# Reading the interface between a minibinder and ComK

The target is the Staphylococcus competence protein ComK: MYSLNNHTLLYFKTAESLTYALKVQYTTFSIYSTLSLQRFIQVLLKEHHKHLSTQIALSSELLHIGQYIPIFVSPQLIICPLYAKRSTEQIYINMVQVIGMHSFRRQTHIIFSNYHQITVNAPITFCAKKWKECMLLSQLLMHSI

The starting binder has 63 residues: MKTWKQLLEEGDKRFNPLLLEYKASKGPQGHPSLDDKKAFNKAAKALFAEVVAERKRNQAAAQ

The two are predicted to dock like this:
Amino acid sequence: MYSLNNHTLLYFKTAESLTYALKVQYTTFSIYSTLSLQRFIQVLLKEHHKHLSTQIALSSELLHIGQYIPIFVSPQLIICPLYAKRSTEQIYINMVQVIGMHSFRRQTHIIFSNYHQITVNAPITFCAKKWKECMLLSQLLMHSI
Amino acid sequence: MKTWKQLLEEGDKRFNPLLLEYKASKGPQGHPSLDDKKAFNKAAKALFAEVVAERKRNQAAAQ
């Protein structure tokens, strides 16, 4: 569903809502969901015949990292957390859809392929590092299902 | 022959100057222009495509 031709996933994050757990942003619309972030990631991976623990281990080994681990779902969908695992706020960015980023104060503006923009509470050097890690992962795994 | 860790480290040494140049670029709004973003994206992708190609060559030579 989310990877249909005209509806590309850009990011998903903790919702600022008492009713919904999650905000999911696509190129053409957004939705709110009662699914947790972890459950939503598991659904994405299941649709591609993959498992969360497997993808975490794969990325961690290939990139030599232990935290903020990008998750390869497909060549068109590589999602990366920007906040600590224990943080009450979470955001995952589909780095495949990022065309640029720049700093503003201590935050980063991220620009997507449709020119939609968001601001994340992380410094530009960190965001750029995660972006290059996802590019590398893309190159390493682009023939995976 | 270089290890995968060595290839990653060399890639990072080449990426860091690209990132610094990109961060320093100023468009009309005080940050990188769209053309600067595209140029940085293209350069970074080419760099890491080469890093992965070297890994593949090393793997082929080891078989």

The site on ComK includes a helical face, where hydrophobic W131, M135, L136 and L140 lie alongside charged K132 and polar Q139. Target L62 and H64 flank this face, and strands contribute M101, H102 and Y115. The binder meets the site with two helices and their connecting loop.

All structures here, and all gains or losses in binding, are computed predictions that no experiment has checked. Each variant mutates the parent, meaning the leading binder at that point, and is compared with it.

## 1. H31K

Problem: H31, in the binder's loop, rests against target H102. What happens with lysine there?

Solution: The predicted effect is strongly negative, so the parent stays. No reliable pose emerges, though lysine plausibly misses a ring-to-ring fit.

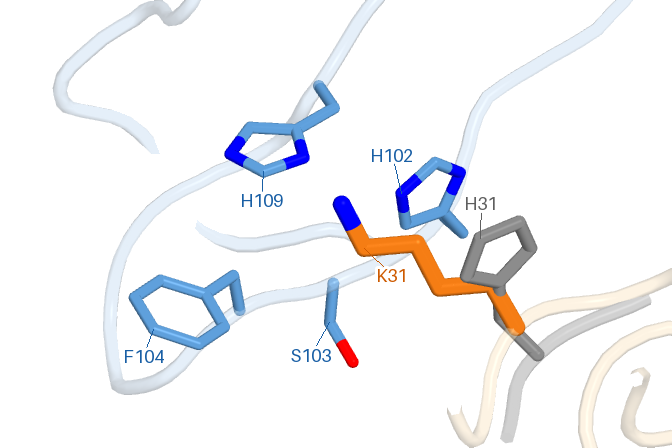
H31K overlaid on the parent's pose near target H102, S103, F104 and H109, with the old side chain gray, the new orange and target residues blue. Here and below, any dashes link polar atoms that lie close in one sampled model; only those that persist from model to model count as bonds in the text.

## 2. K13E

Problem: K13, in the binder's first helix, has no consistent target contact. Does reversing its charge matter?

Solution: The variant is predicted to bind far more weakly and is dropped. Its placement is uncertain, and the contacts offer no explanation.

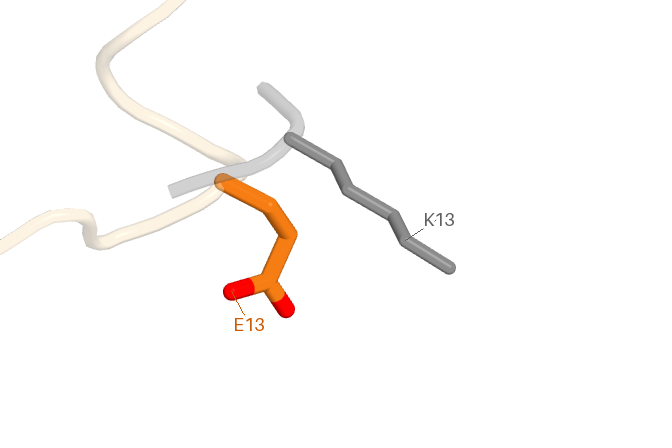
K13E overlaid on the parent's pose, with no target residue near enough to draw.

## 3. F48Q

Problem: F48, in the binder's second helix, lies against target K132 and L136. How does glutamine fare?

Solution: It is predicted to be very harmful, and F48 stays. The binder cannot be placed reliably; a polar amide probably covers the target's nonpolar carbons less well than a ring.

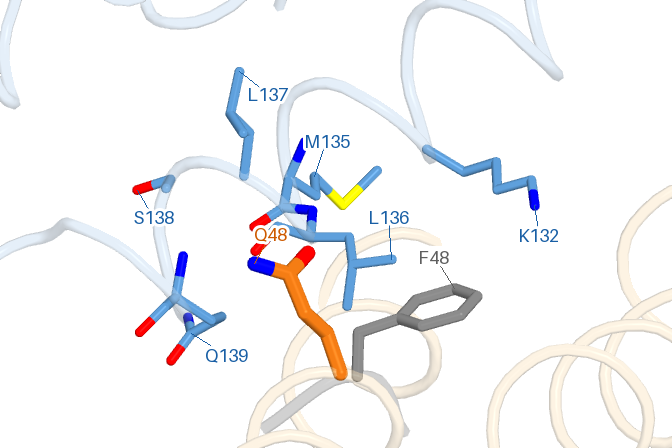
F48Q on the parent's pose, near target K132, M135, L136 and Q139.

## 4. L8Y and H31L

Problem: Binder L8 touches target H64 and L136, while binder H31 meets target H102. What do tyrosine and leucine, respectively, do?

Solution: The pair is predicted to impair binding severely and is discarded. No dependable pose remains. Tyrosine may crowd its neighbors, or the loop may need histidine.

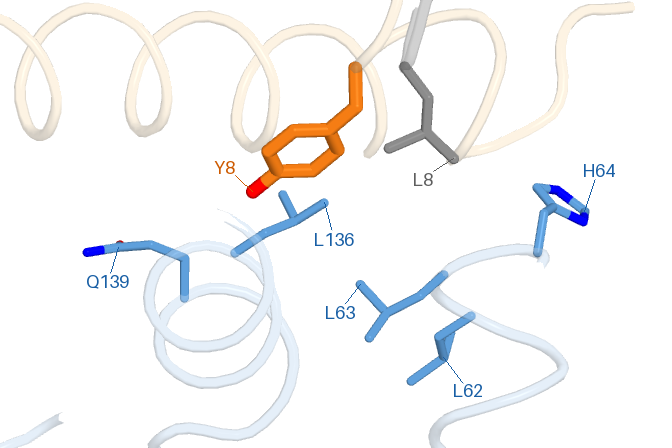
L8Y on the parent's pose, near target L62, L63, H64 and L136.

## 5. N41I and K45Q

Problem: On the binder's second helix, N41 touches target W131 and K45 grazes target M135. What follows from isoleucine at 41 and glutamine at 45?

Solution: The modelled interface improves, and this variant becomes the parent. Binder I41 contacts target I99 and W131. Binder Q45 also meets that tryptophan, while binder F40 leaves it, and the backbones of binder Q45 and A49 hydrogen-bond to target Q139. Added hydrophobic contact or the removed charge could help, but neither mutation is tested alone.

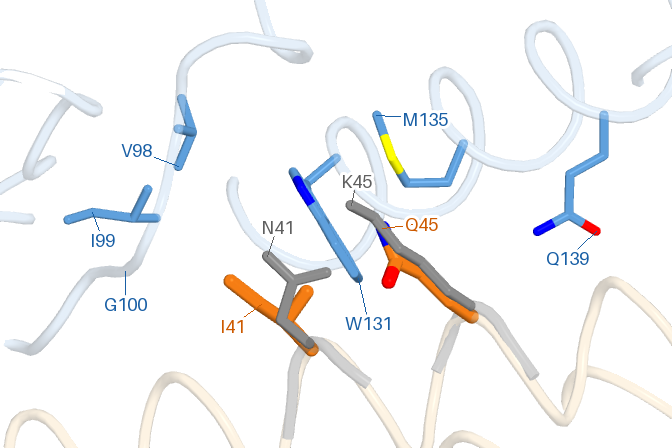
N41I and K45Q near target I99, W131, M135 and Q139.

## 6. H31S

Problem: Binder H31 leans on target H102. How does a small, polar serine compare?

Solution: This variant is predicted to bind much more weakly, so histidine stays. Serine still touches target H102, but binder K23 loses its hydrogen bond to target T125, and binder K37 leaves target M101. Histidine may therefore help position the surrounding interface.

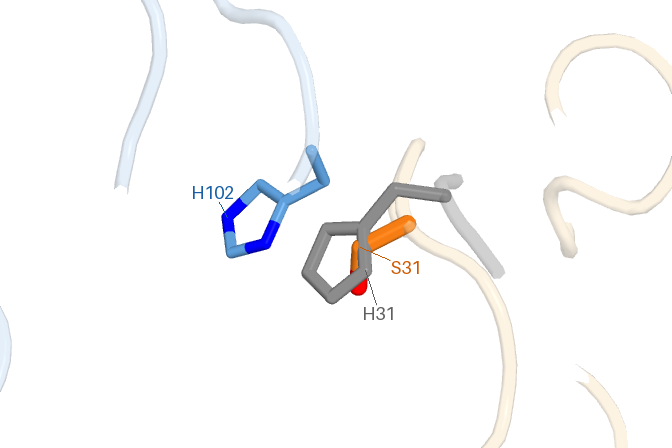
H31S beside target H102.

## 7. Y22F and I41T

Problem: Y22, in the binder's first helix, hydrogen-bonds to the backbone of target M101; binder I41 touches target I99 and W131. What if they become phenylalanine and threonine?

Solution: The modelled interface deteriorates sharply, and the parent stands. Both new side chains only brush the target. Binder F40 regains target W131, but binder L19 and K23 lose contacts around target I124 and T125. The missing tyrosine hydroxyl and the smaller hydrophobic surface at 41 could both contribute.

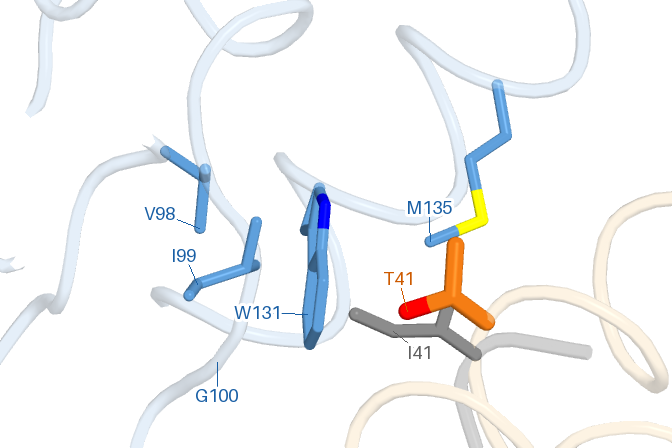
I41T near target I99, W131 and M135.

## 8. K5Q and F48S

Problem: Binder K5 skims target H64, and binder F48 covers target K132 and L136. How do glutamine at 5 and serine at 48 perform?

Solution: Together they are predicted to be very harmful, and neither is kept. The pose is unresolved. Losing the ring is a plausible cause, as with F48Q, although K5Q may contribute.

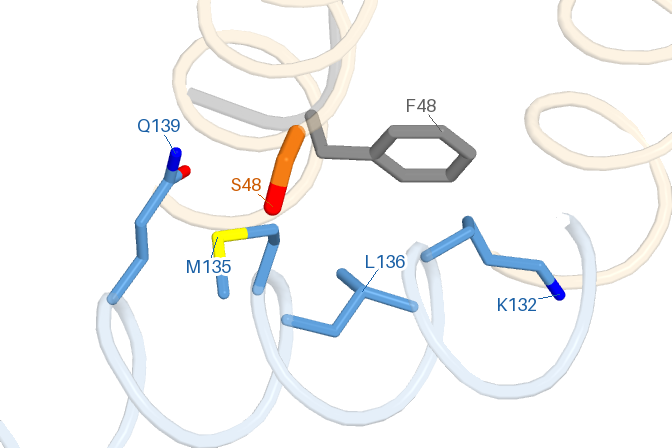
F48S on the parent's pose, near target K132, M135, L136 and Q139.

## 9. V52L

Problem: V52, in the binder's second helix, touches target Q139 and L140. What does the slightly larger leucine do?

Solution: It is predicted to impair binding greatly, so valine remains. Leucine additionally reaches target L136, but the hydrogen bonds from binder K23 and Q45 disappear, as does binder L34's contact with target Y115. The extra bulk may nudge the binder out of alignment.

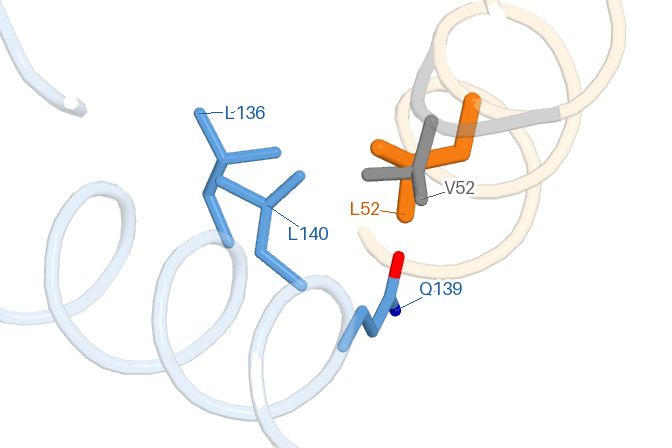
V52L among target L136, Q139 and L140.

## 10. L8K and H31K

Problem: Binder L8 and H31 contact target H64 and H102, respectively. What if both become lysine?

Solution: The predicted effect is strongly negative, and the parent is unchanged. No trustworthy pose is found. H31K might account for this, given variant 1, so the cost of charge at 8 is unknown.

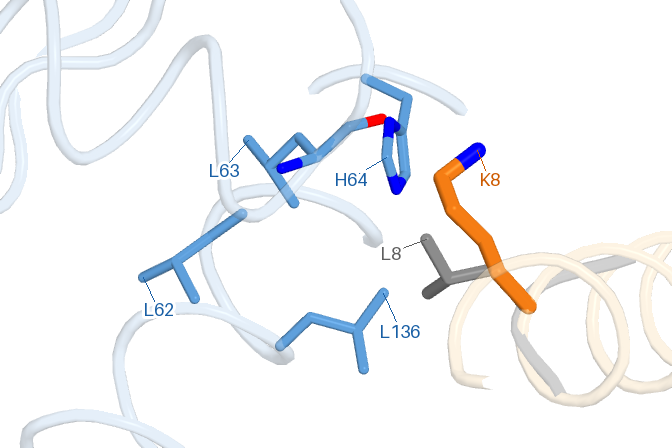
L8K on the parent's pose, near target L62, L63, H64 and L136.

## 11. F48Y

Problem: Binder F48 sits against target K132 and L136. What comes of adding a hydroxyl to its ring?

Solution: The variant is predicted to bind more tightly and becomes the parent. Tyrosine keeps both contacts and adds target M135. It probably preserves the aromatic fit while extending its reach.

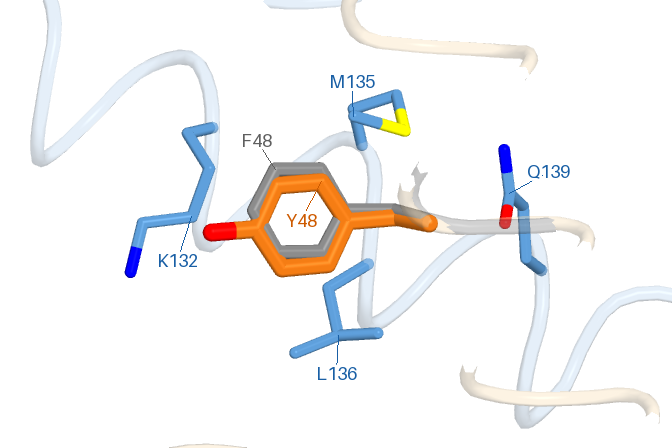
F48Y near target K132, M135, L136 and Q139.

## 12. H31T and A44E

Problem: Binder H31 meets target H102, and A44, in the binder's second helix, meets target W131. How do threonine and glutamate fare?

Solution: Much weaker binding is predicted, and both are dropped. With no credible pose, the cause is open: glutamate may bury a charge, and threonine removes the loop's ring.

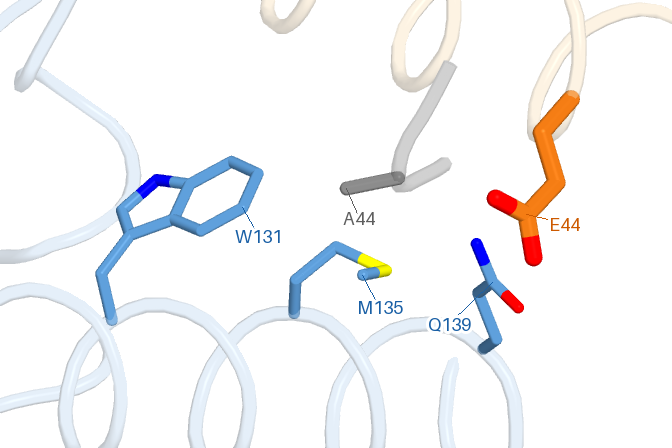
A44E on the parent's pose, near target W131, M135 and Q139.

## 13. H31K and Q45K

Problem: Binder H31 touches target H102; binder Q45 touches target M135 and hydrogen-bonds through its backbone to target Q139. What does lysine at both positions do?

Solution: The pair is predicted to be highly harmful and is set aside. The binder's position is uncertain. Since H31K alone is already costly in the predictions, this says little about Q45K.

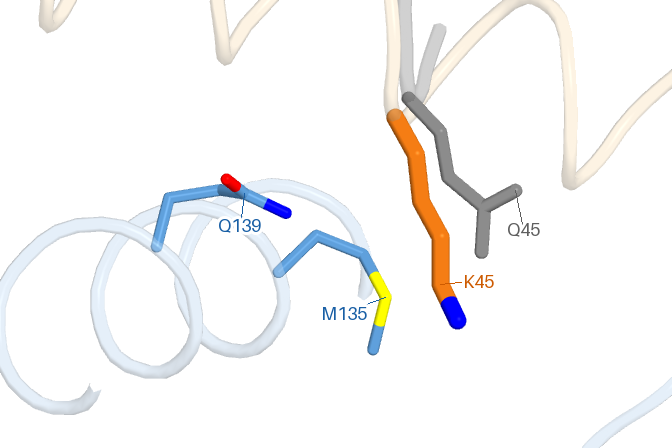
Q45K beside target M135 and Q139.

## 14. D12L and F15I

Problem: On the binder's first helix, D12 forms a salt bridge with target K132, and F15 lies against that lysine. What happens with leucine and isoleucine?

Solution: They are predicted to impair binding severely, so the parent stays. No convincing pose results. Leucine cannot pair with a charge and isoleucine lacks a flat ring; either loss could matter.

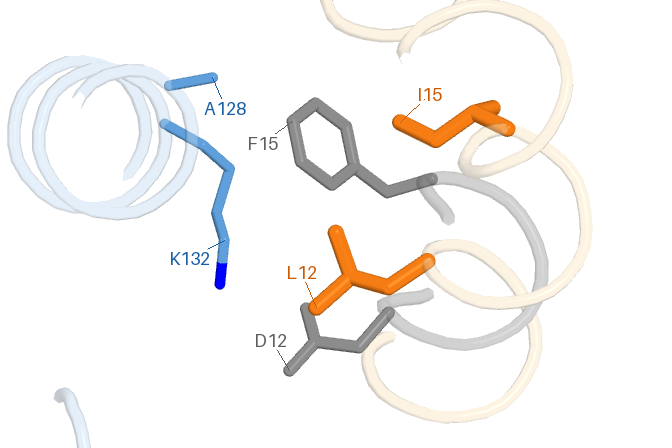
D12L and F15I on the parent's pose, near target A128 and K132.

## 15. K5R and H31F

Problem: Binder K5 now contacts target H64, while binder H31 contacts target H102. How do arginine and phenylalanine compare?

Solution: The predicted effect is heavily negative, and neither carries forward. The complex cannot be modelled reliably. A ring without histidine's nitrogens may be insufficient at 31, though K5R clouds that inference.

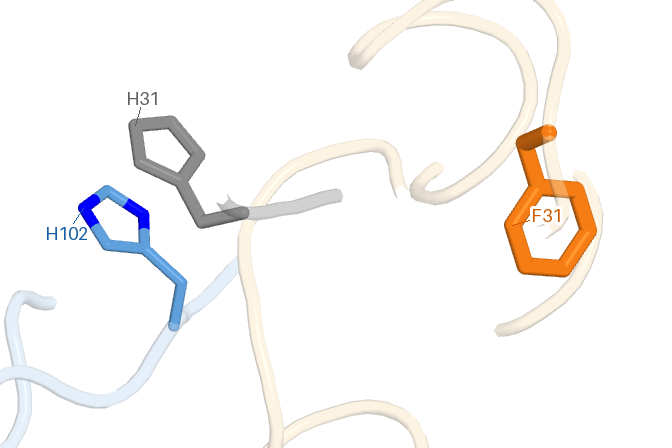
H31F on the parent's pose, beside target H102.

## 16. K5I and R55F

Problem: Binder K5 touches target H64, and R55, late in the binder's second helix, brushes target L62 and L140. What if they become isoleucine and phenylalanine?

Solution: The variant is predicted to bind far more weakly and is discarded. Its pose is too uncertain for contacts to explain why.

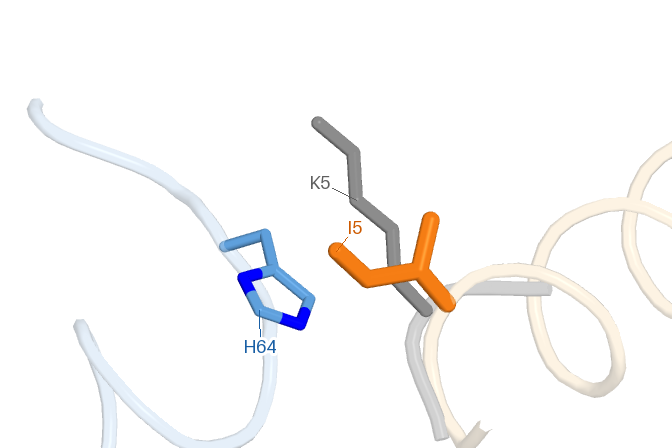
K5I on the parent's pose, beside target H64.

## 17. I41N and A44V

Problem: Binder I41 touches target I99 and W131, and binder A44 meets the same tryptophan. What follows from asparagine at 41 and valine at 44?

Solution: The pair is predicted to improve binding and gives the new parent. Binder N41 touches only target W131, while binder V44 reaches target W131 and K132. Binder F15 gains target K129, and binder Q45 loses target M135. Valine may fill space that alanine leaves open, but its contribution is not isolated.

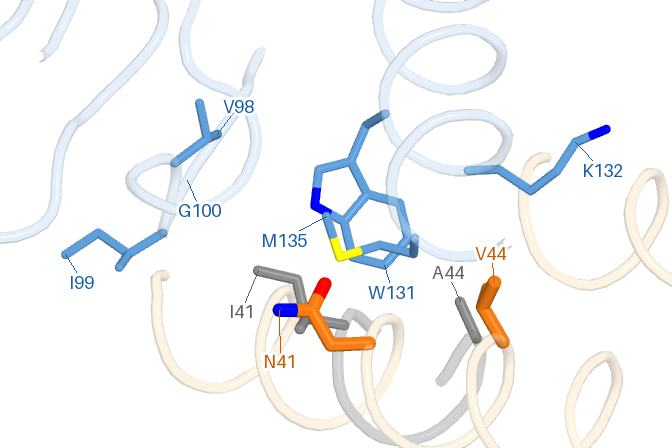
I41N and A44V near target I99, W131, K132 and M135.

## 18. Y48L

Problem: Binder Y48 rests on target K132 and L136. What does leucine do in its place?

Solution: The modelled interface deteriorates greatly, and tyrosine stays. Leucine makes no lasting target contact, the binder shifts, and its K23 loses the hydrogen bond to target T125. Hydrophobicity without a ring appears insufficient here.

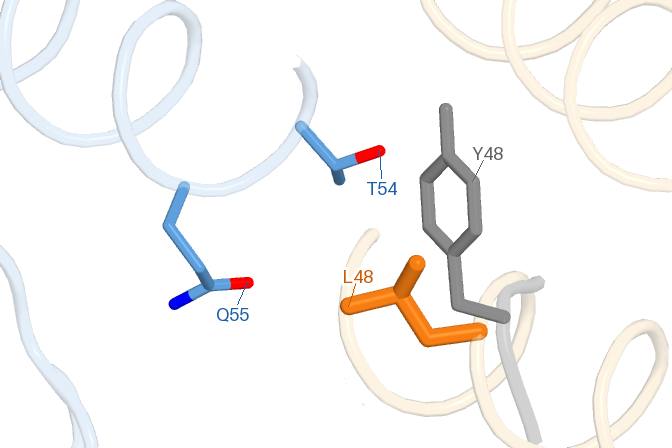
Y48L with the parent overlaid on the variant's pose, near target T54 and Q55.

## What ComK wants from a binder

The best design overall is variant 17: MKTWKQLLEEGDKRFNPLLLEYKASKGPQGHPSLDDKKAFNKAVQALYAEVVAERKRNQAAAQ

It carries A44V, K45Q and F48Y, has a confidently modelled interface, and is predicted to bind far more tightly than the start.

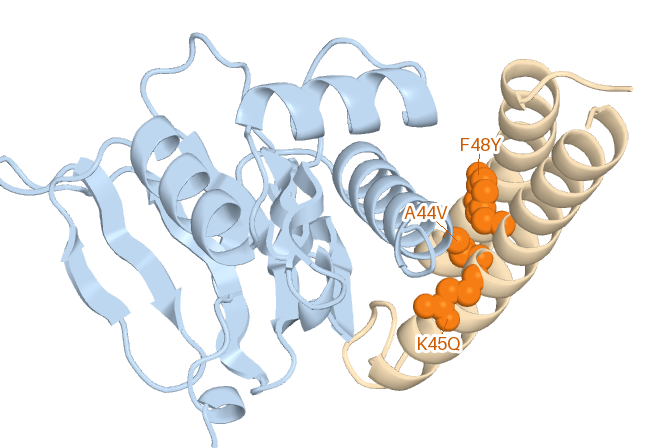
The final complex, with ComK pale blue, the binder pale orange and the side chains changed by A44V, K45Q and F48Y as orange spheres.

The predictions favor an aromatic ring at binder position 48, preferably tyrosine, over target K132 and L136. They also favor histidine at 31 against target H102, and valine over leucine at 52. Single mutations support all these preferences.

Paired mutations give less direct support to binder V44 and Q45 along the target's helical face, to binder D12 and F15 as an acid and a ring around target K132, and to binder Y22 as a hydrogen-bond partner for target M101. Position 41 appears to accept asparagine or isoleucine. Binder W4 and K23 supply further hydrogen bonds, and binder L19, L34 and F40 add hydrophobic contact, though none of these is varied.

The predictions argue against replacing the loop histidine, removing the ring at 48, enlarging residue 52 or reversing the charge at 13. They favor side chains that add local contact while preserving the hydrogen bonds to target T125 and Q139.